Substitutions in a minibinder against a Paenibacillus transglutaminase-like enzyme

The target is a transglutaminase-like enzyme from Paenibacillus, or possibly one domain of it.

Target sequence: MNYYQQLITGESKEYVVPVFRWIDKMKILAITLTALQAYKKKGARHLLHRLQGISPIRKIRFDNATQSLLFARNICVFAQMIINYKNPQAICLERASVICTALRSMGLPAQVIIGRKASANSASDYDFHAWVELDGSPVNDFFSNKTHFMEIERLPS

Starting binder sequence: MLSKEEKEDIYENVFKKEDEFLEKLKSSPKDDGEKIFKIYKDAMGPGALADMTLEEFRKYVKEN

A model of the two together, with the target as the first chain:
């Protein structure tokens, strides 16, 4: 039994997920490093406005949405290792922007979500968060809870 | 062209880290969701779960 899959999916069924091929990893490494540099030079909006126009490096066919979600999470882990290597202090906005670039480069129609929550503690405790979704499911965070944040932006729309 | 040092650095900090993550997941006890969560959280890095401050959001809004 694959408890990692079960924690992500909420299902007892085990899924056979396409392999994240070494050759694809090398391409995603280059793409992710370029995205990190572009973020540093031009900021988040530059990356986010380019998400719609990304041409995938190849087409991958999935049996179902759950399989694509699990594959997306494998890409996210690899991209996070690259981000942590280059900028371990990257905030959620940078991480989401770069990860979504990597996912869309693999042909997954991921989106960046920016949300806001009002803290009950004080007016100065307004918090924002940015994360990545695939088909409405978070892919770069186990513990992102949509009910904690009111969505204020979704890119691409 | 990447130098030998750059290739080794990428291996140590990206590919090896990914392999360590996958091994930790495989060796985790059954039904230990807290351990799996800790393995995942450690792999995601220090800033991954941090909220964005109002100042950081306002900077983003002002970007072209």
């Amino acid at each position: 039994m694959n408890y990692y899959q079960q924690l992500i999916t909420g299902e007892s069924k085990e899924y056979v997920v396409p392999v994240f091929r070494w050759i694809d990893k090398m391409k995603i490494l280059a793409i992710t490093l370029t995205a990190l540099q572009a973020y540093k030079k031009k900021g988040a909006r530059h990356l986010l406005h380019r998400l719609q126009g990304i041409s995938p490096i190849r087409k991958i066919r999935f049996d179902n949405a759950t399989q694509s979600l699990l594959f997306a999470r494998n890409i996210c882990v690899f991209a996070q290792m690259i981000i942590n290597y280059k900028n371990p202090q990257a905030i959620c906005l940078e991480r989401a922007s770069v990860i979504c670039t990597a996912l869309r480069s693999m042909g997954l129609p991921a989106q960046v979500i920016i949300g806001r929550k009002a803290s009950a503690n004080s007016a100065s405790d307004y918090d924002f968060h940015a994360w990545v979704e695939l088909d409405g499911s978070p892919v770069n965070d186990f513990f992102s809870n949509k009910t904690h944040f009111m969505e204020i932006e979704r890119l691409p729309s | 062209m990447l130098s030998k040092e750059e290739k080794e650095d990428i291996y140590e900090n990206v590919f090896k880290k990914e392999d360590e993550f996958l091994e930790k997941l495989k060796s985790s006890p059954k039904d230990d969701g807290e351990k799996i969560f800790k393995i995942y959280k450690d792999a995601m890095g220090p800033g991954a779960l941090a909220d964005m401050t109002l100042e950081e959001f306002r900077k983003y809004v002002k970007e072209n």

All structures and changes in binding described here come from computation, and none has been measured.

Step 1 makes the substitution L49D in the starting binder, which is the incumbent, or best design so far. The binder's Leu49 lies in a loop and only grazes the target's His129 and Asp141. The change is computed to be unfavorable. Asp49 finds no stable partner, and a negative charge may be poorly suited to a position so near Asp141.

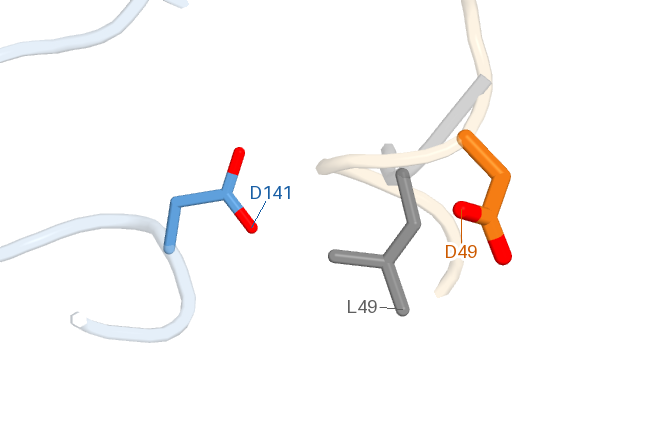
L49D beside the target's Asp141, with the old side chain in gray, the new one in orange and target residues in blue. Each close-up shows one of several predicted models, with close polar atoms joined by dashes; the discussion ignores those that don't recur across predictions.

Step 2, I36M, alters a residue of the binder's second helix that rests on the target's Tyr3, Tyr4 and Leu7. It is computed to be strongly unfavorable. Met36 retains only Tyr4, and the binder shifts, losing first-helix contacts with the target's Leu29 and Tyr85. Flexible methionine may brace this arrangement less well than branched isoleucine.

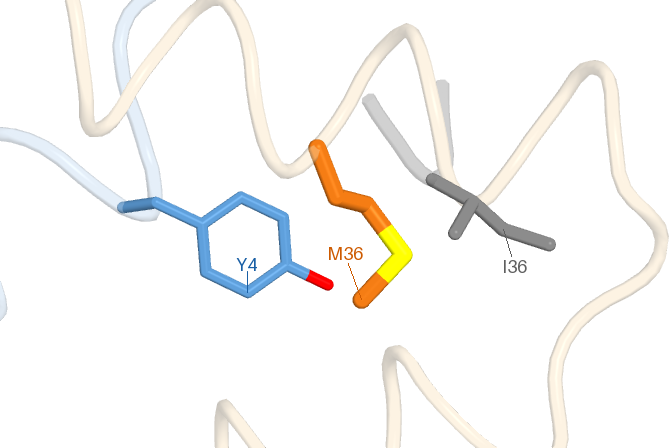
I36M with the target's Tyr4, the old binder superimposed on the new pose.

Step 3 combines I36F/A48L/M52L. Beyond the Ile36 contacts just described, the loop residue Ala48 touches the target's Arg95, while Met52 lies against the target's Leu93 and Phe128 and forms a backbone hydrogen bond with the latter. The combination is computed to be very unfavorable. Leu52 preserves the methionine's contacts, but Phe36 loses Tyr3, and the binder's Leu48 turns to the target's His129, Asn140 and Asp141. The binder's third helix also loses some packing, although no one substitution can be blamed.

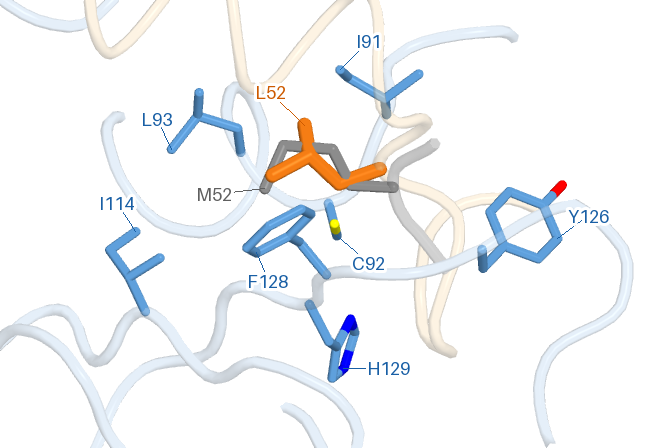
M52L among the target's Ile91, Cys92, Leu93, Ile114, Tyr126, Phe128 and His129.

Step 4 is Y60E, in the third helix. Tyr60 nestles among the target's Ala44, Arg45, Leu48, Leu93, Ile114 and Glu153, hydrogen bonding to Arg45 through its backbone and also to Glu153. The computed effect is unfavorable. Glu60 touches only the target's Tyr39 and Leu93, probably because a smaller, charged side chain cannot replace a ring in this largely hydrophobic pocket.

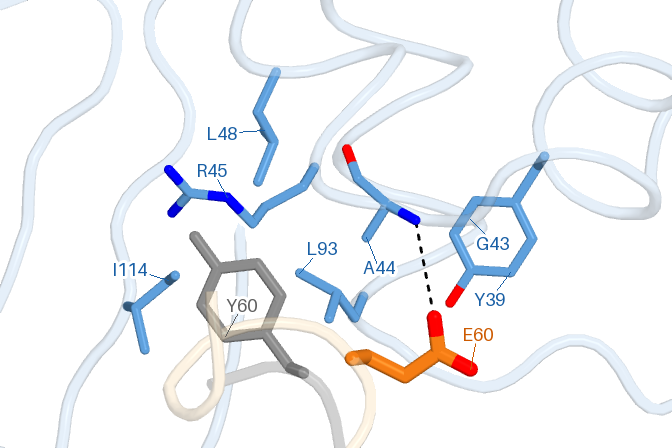
Y60E with the target's Tyr39, Gly43, Ala44, Arg45, Leu48, Leu93 and Ile114.

In step 5, M52Y replaces the binder methionine that sits on the target's Leu93 and Phe128. This is computed to be highly unfavorable. The pose shifts, and Tyr52 instead hydrogen bonds to the target's Ser144. Since leucine kept the original contacts, the site plausibly accommodates an aliphatic chain more readily than a bulky ring with a hydroxyl.

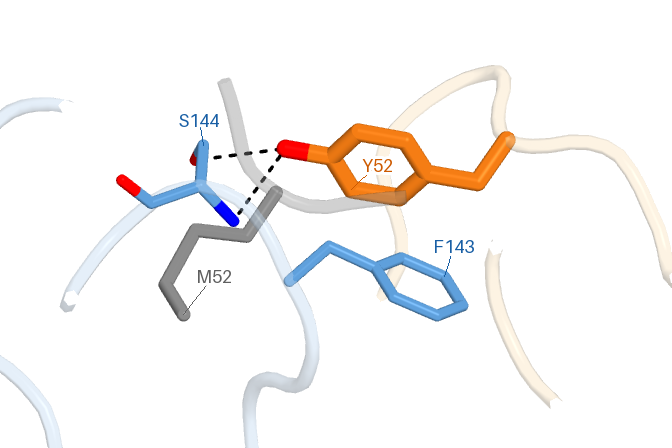
M52Y with the target's Phe143 and Ser144, the old binder overlaid on the new pose.

Step 6 introduces D9P into the first helix, where Asp9 both touches and hydrogen bonds to the target's Tyr85. The substitution is computed to be unfavorable by a wide margin. Pro9 scarcely reaches Tyr85, and the binder's Val14 and Lys17 lose the target's Met81. Proline lacks the amide hydrogen that a helix relies on, so it probably distorts the helix as well as removing the bond to Tyr85.

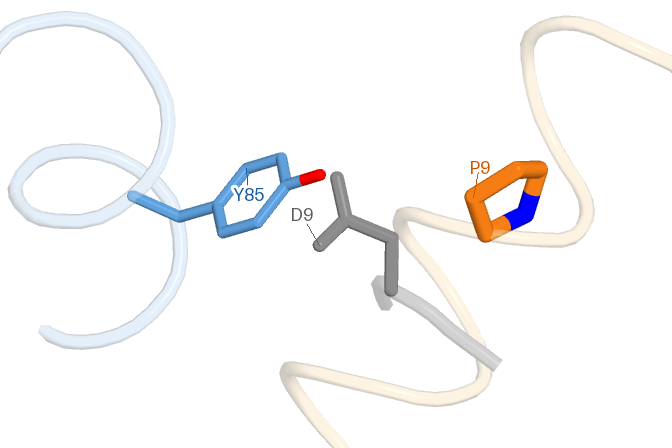
D9P next to the target's Tyr85.

Step 7 applies F21P/K30R/E56D. In the incumbent, Phe21 of the first helix contacts the target's Tyr4 and Val77, the loop residue Lys30 contacts its Tyr3, and Glu56 of the third helix contacts its Ile91. Together they are computed to be strongly unfavorable, and no reliable pose emerges. A proline within the helix is the likeliest cause, though it is not tested alone.

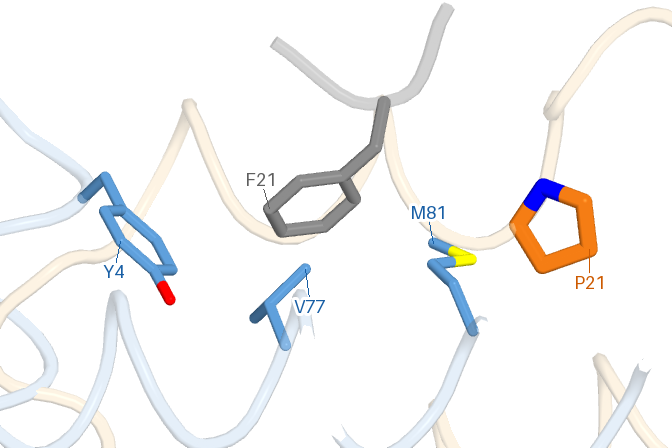
F21P with the target's Tyr4, Val77 and Met81, the variant placed on the earlier design's pose.

Step 8 is M44V/E56D/Y60F. The binder's Met44, in the second helix, touches the target's Gln80 and bonds through its backbone to the target's Asn84 and Arg95; Glu56 lies on Ile91, and Tyr60 occupies its pocket. The set is computed to be unfavorable. Asp56 keeps Ile91 and Phe60 keeps most of the pocket contacts, but the hydrogen bonds to the target's Arg45, Glu153 and Arg95 disappear. These lost bonds may account for the decline, which cannot be divided among the substitutions.

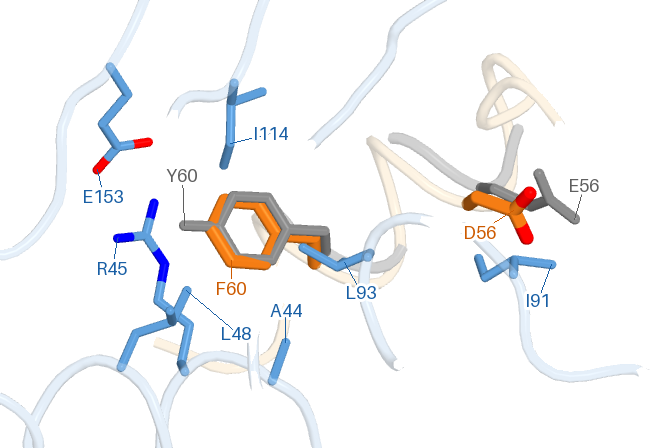
Y60F and E56D with the target's Ala44, Arg45, Leu48, Ile91, Leu93, Ile114 and Glu153.

Step 9, D31P, changes a binder loop residue that only brushes the target's Tyr3. The result is computed to be unfavorable. Pro31 now rests on Tyr3, while the binder's Tyr40 loses the target's Phe142. This exchange does not clearly explain the outcome.

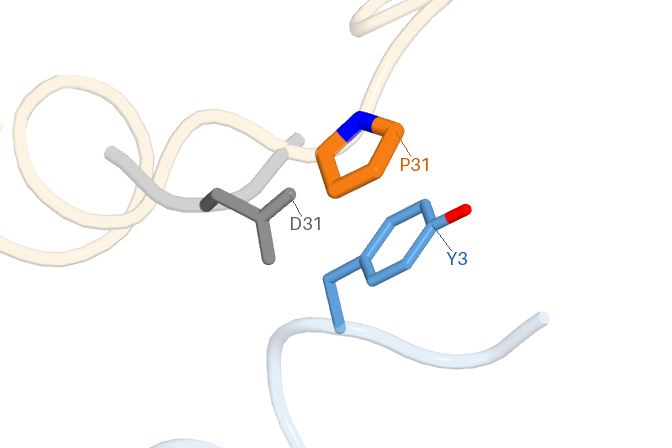
D31P beside the target's Tyr3.

Step 10 reverses a charge near the binder's C terminus with E63K. Glu63 lies against the target's Gly43 and Arg45 and hydrogen bonds to the backbone of its Ala44 and Arg45. The reversal is computed to be very unfavorable. The binder adopts a different pose, with Lys63 just grazing the target's His148. Lysine cannot accept hydrogen bonds from backbone amides as a carboxylate can, and Arg45 may repel it.

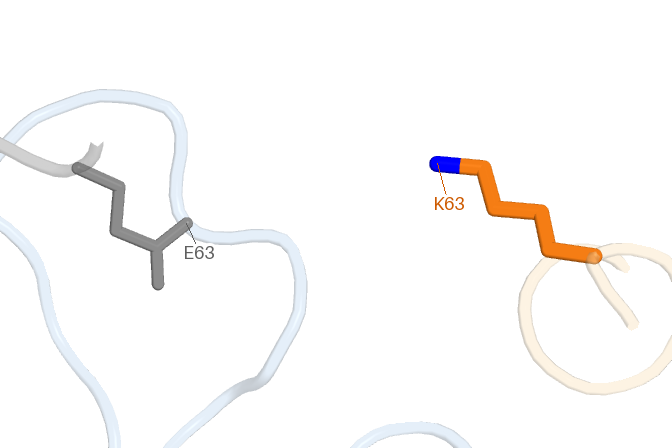
E63K with the old binder superimposed on the new pose, where no target residue is near enough to be drawn.

Step 11 makes K17I in the first helix, where Lys17 leans on the target's Met81. Here the computed change is strongly unfavorable. The binder docks differently, placing Ile17 against the target's Tyr3 and Leu7. The added hydrophobic surface may encourage a competing arrangement.

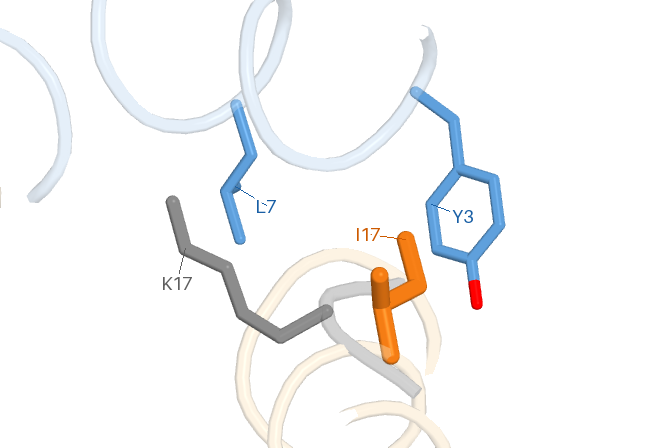
K17I with the target's Tyr3 and Leu7, the old binder overlaid on the new pose.

Step 12 joins K30Q/D31N/E63K, altering the two binder loop residues near the target's Tyr3 and the glutamate bonded to its Ala44 and Arg45. The trio is computed to be unfavorable. All three new residues make only marginal contact, Lys63 with the target's Lys42 and Arg45. Loss of the glutamate's bonds again fits the outcome, but the contacts do not show why the penalty is smaller than for E63K alone.

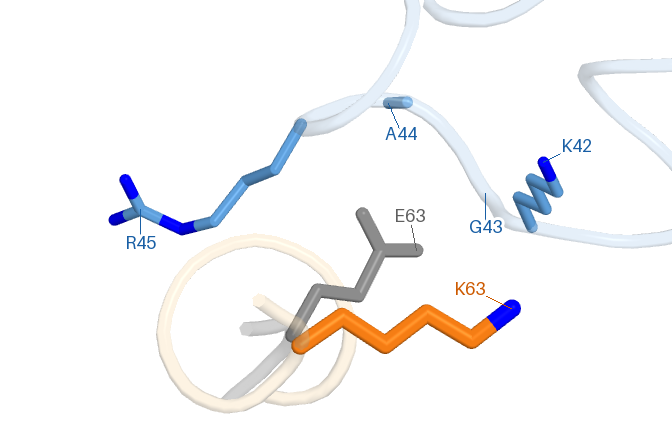
E63K near the target's Lys42, Gly43, Ala44 and Arg45.

Step 13 is E18D/D31N/A43S. Glu18, in the first helix, forms a salt bridge with the target's Lys25 and touches its Phe78. The binder's Asp31 skims Tyr3, and its Ala43, in the second helix, bonds through the backbone to the target's Asn84. This combination is computed to be highly unfavorable. In a shifted pose, Asp18 pairs with the target's Arg73, Ser43 bonds to its Gln5, and Asn31 has no lasting contact. The shorter acid may reach Lys25 less easily, but its effect is not isolated.

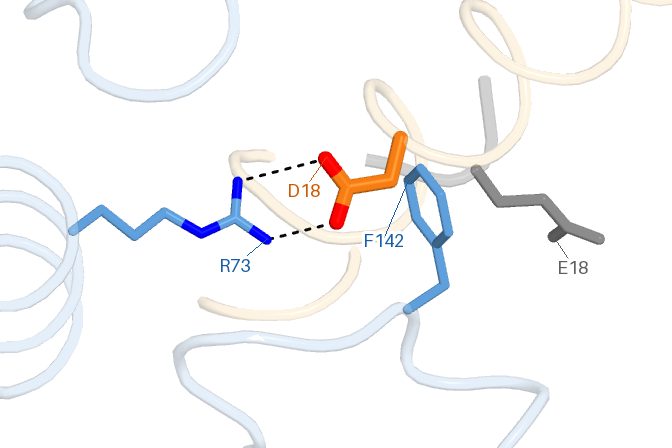
E18D with the target's Arg73 and Phe142, the old binder superimposed on the new pose.

Step 14, E18F, replaces the same binder glutamate, the partner of the target's Lys25 and Phe78. The substitution is computed to be favorable, and this design becomes the incumbent. Phe18 contacts the target's Phe20, Lys25, Asn74, Val77, Phe78 and Met81, and the binder's Tyr40 gains a hydrogen bond to Asn74. Covering this mostly hydrophobic patch appears to be worth more than the lost salt bridge.

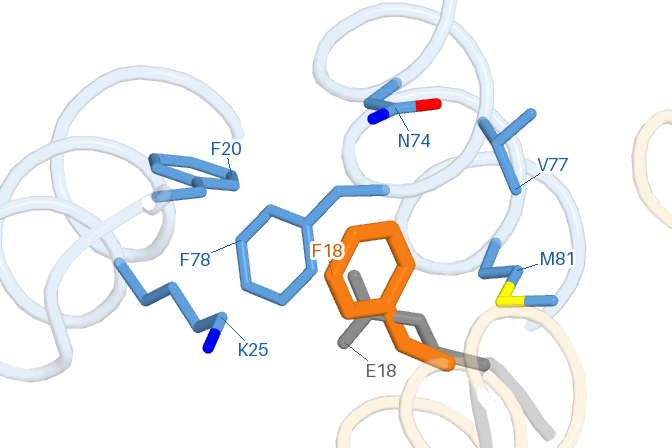
E18F among the target's Phe20, Lys25, Asn74, Val77, Phe78 and Met81.

Step 15 adds A50K/D51P/L54S around the loop leading into the third helix. Ala50 and Asp51 both hydrogen bond to the target's His129, and Asp51 pairs with its Lys117 while lying close to the like-charged Asp127. Leu54 rests on the target's Phe128. The set is computed to be favorable and is carried forward in the new incumbent. Lys50 bonds to the target's Tyr126, Pro51 sits against Tyr126, His129 and Phe149, and Ser54 bonds to Asp127 while keeping Phe128. The binder's Met52 also gains a backbone bond to Asp127. Relief of charge repulsion and a stiffer, better-fitting loop may both contribute, but credit belongs to the group.

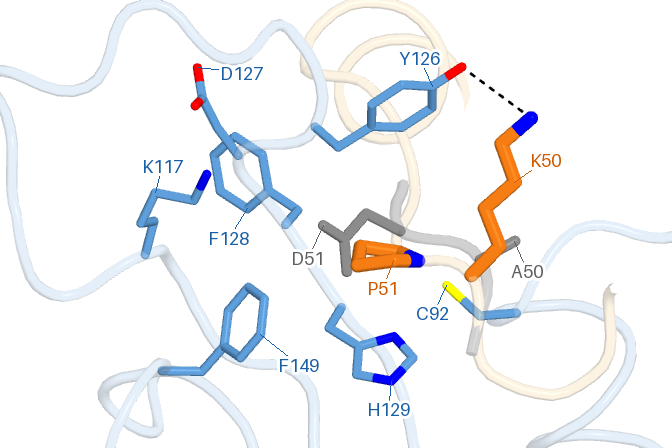
D51P and A50K with the target's Cys92, Lys117, Tyr126, Asp127, Phe128, His129 and Phe149.

Step 16, F18E/P51D/S54L, restores three starting residues and retains Lys50. It replaces the ring on the target's Phe78 patch, the proline against its Tyr126 and the serine bonded to its Asp127. The reversion is computed to be strongly unfavorable. Glu18 regains its salt bridge with Lys25, but the pose shifts and neither Asp51 nor Leu54 holds a stable contact. Lys50 alone evidently cannot sustain the incumbent's interface.

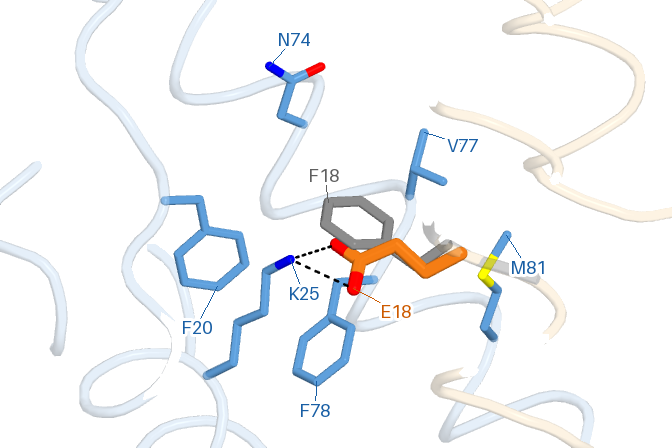
F18E with the target's Phe20, Lys25, Asn74, Val77, Phe78 and Met81.

Step 17, F18Y, adds a hydroxyl to the binder ring that lies among the target's Phe20, Val77, Phe78 and their neighbors. The change is computed to be roughly neutral, so the incumbent stands. Tyr18 loses the target's Asn74 and Met81 but keeps the other contacts, suggesting that the aromatic ring is what matters.

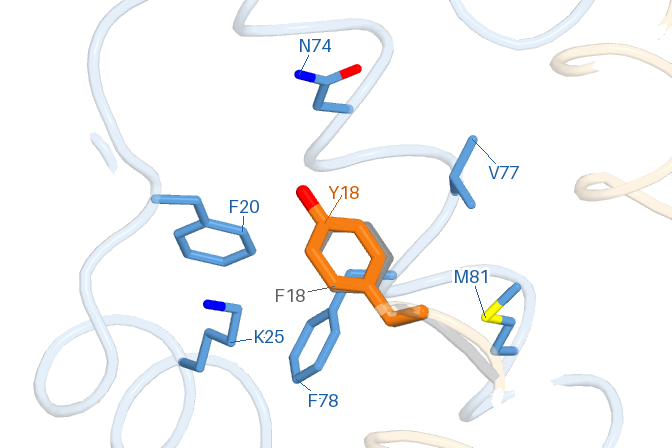
F18Y among the target's Phe20, Lys25, Asn74, Val77, Phe78 and Met81.

In step 18, K41E alters a second-helix residue at the edge of the target's Phe142. The computed effect is negligible, and the substitution is not retained. Glu41 only skims the target's Phe143, so the position is probably too peripheral for its charge to matter.

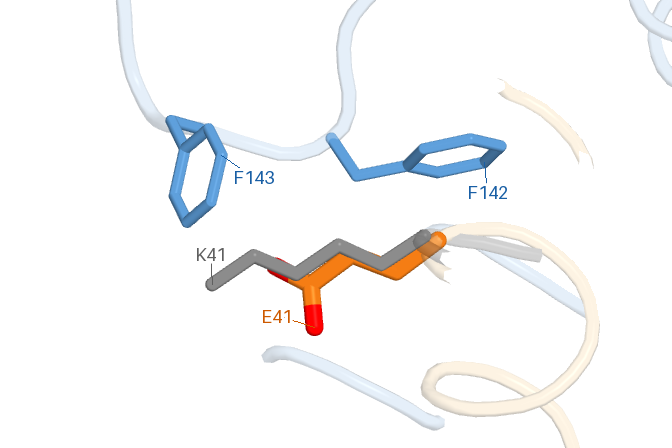
K41E near the target's Phe142 and Phe143.

Step 19 applies F18A/Y40F/S54G. The binder's Phe18 covers the Phe78 patch, its Tyr40 touches the target's Arg73 and Val77 and bonds to Asn74, and its Ser54 bonds to the target's Asp127. The three together are computed to be very unfavorable. Ala18 reaches only Phe78 and Met81. Phe40 moves toward the target's Cys76, Val139 and Asn140, and Gly54 makes only a backbone bond to its Tyr126. Reduced hydrophobic coverage and the loss of both hydroxyl groups probably share responsibility.

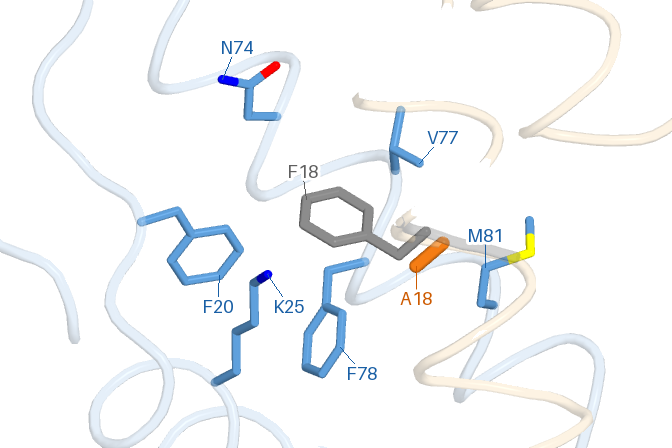
F18A with the target's Phe20, Lys25, Asn74, Val77, Phe78 and Met81.

The best design overall is the incumbent from step 15, carrying E18F/A50K/D51P/L54S. It is computed to be far more favorable than the starting binder, and its interface is modelled with confidence.

Final binder sequence: MLSKEEKEDIYENVFKKFDEFLEKLKSSPKDDGEKIFKIYKDAMGPGALKPMTSEEFRKYVKEN

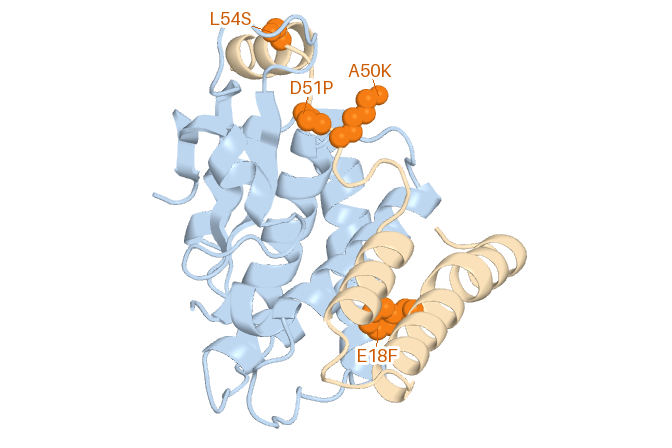
The whole final complex, with the target in pale blue, the binder in pale orange and side chains that differ from the start as orange spheres.

Against this target, the predictions favor an intact first helix that lays the binder's Ile10, Val14 and Phe15 across the target's Leu29, Phe78, Met81 and Tyr85, with Asp9 and Lys17 retained alongside. Binder position 18 is best served by an aromatic ring, either phenylalanine or tyrosine, and Tyr40 supplies a neighboring hydrogen bond to the target's Asn74.

Along the target's Tyr126 to His129 segment, the predictions favor the binder's Lys50, Pro51 and Ser54 as a set, with aliphatic Met52 against the target's Leu93 and Phe128. The third helix presents Phe57 and Tyr60 to the hydrophobic surface around the target's Ile114, and the binder's Glu63 supplies a carboxylate for the backbone of the target's Ala44 and Arg45. They disfavor proline within the first helix or at binder position 31, isoleucine at 17, methionine in place of Ile36, tyrosine at 52, an acid at 49 or 60, and lysine at 63.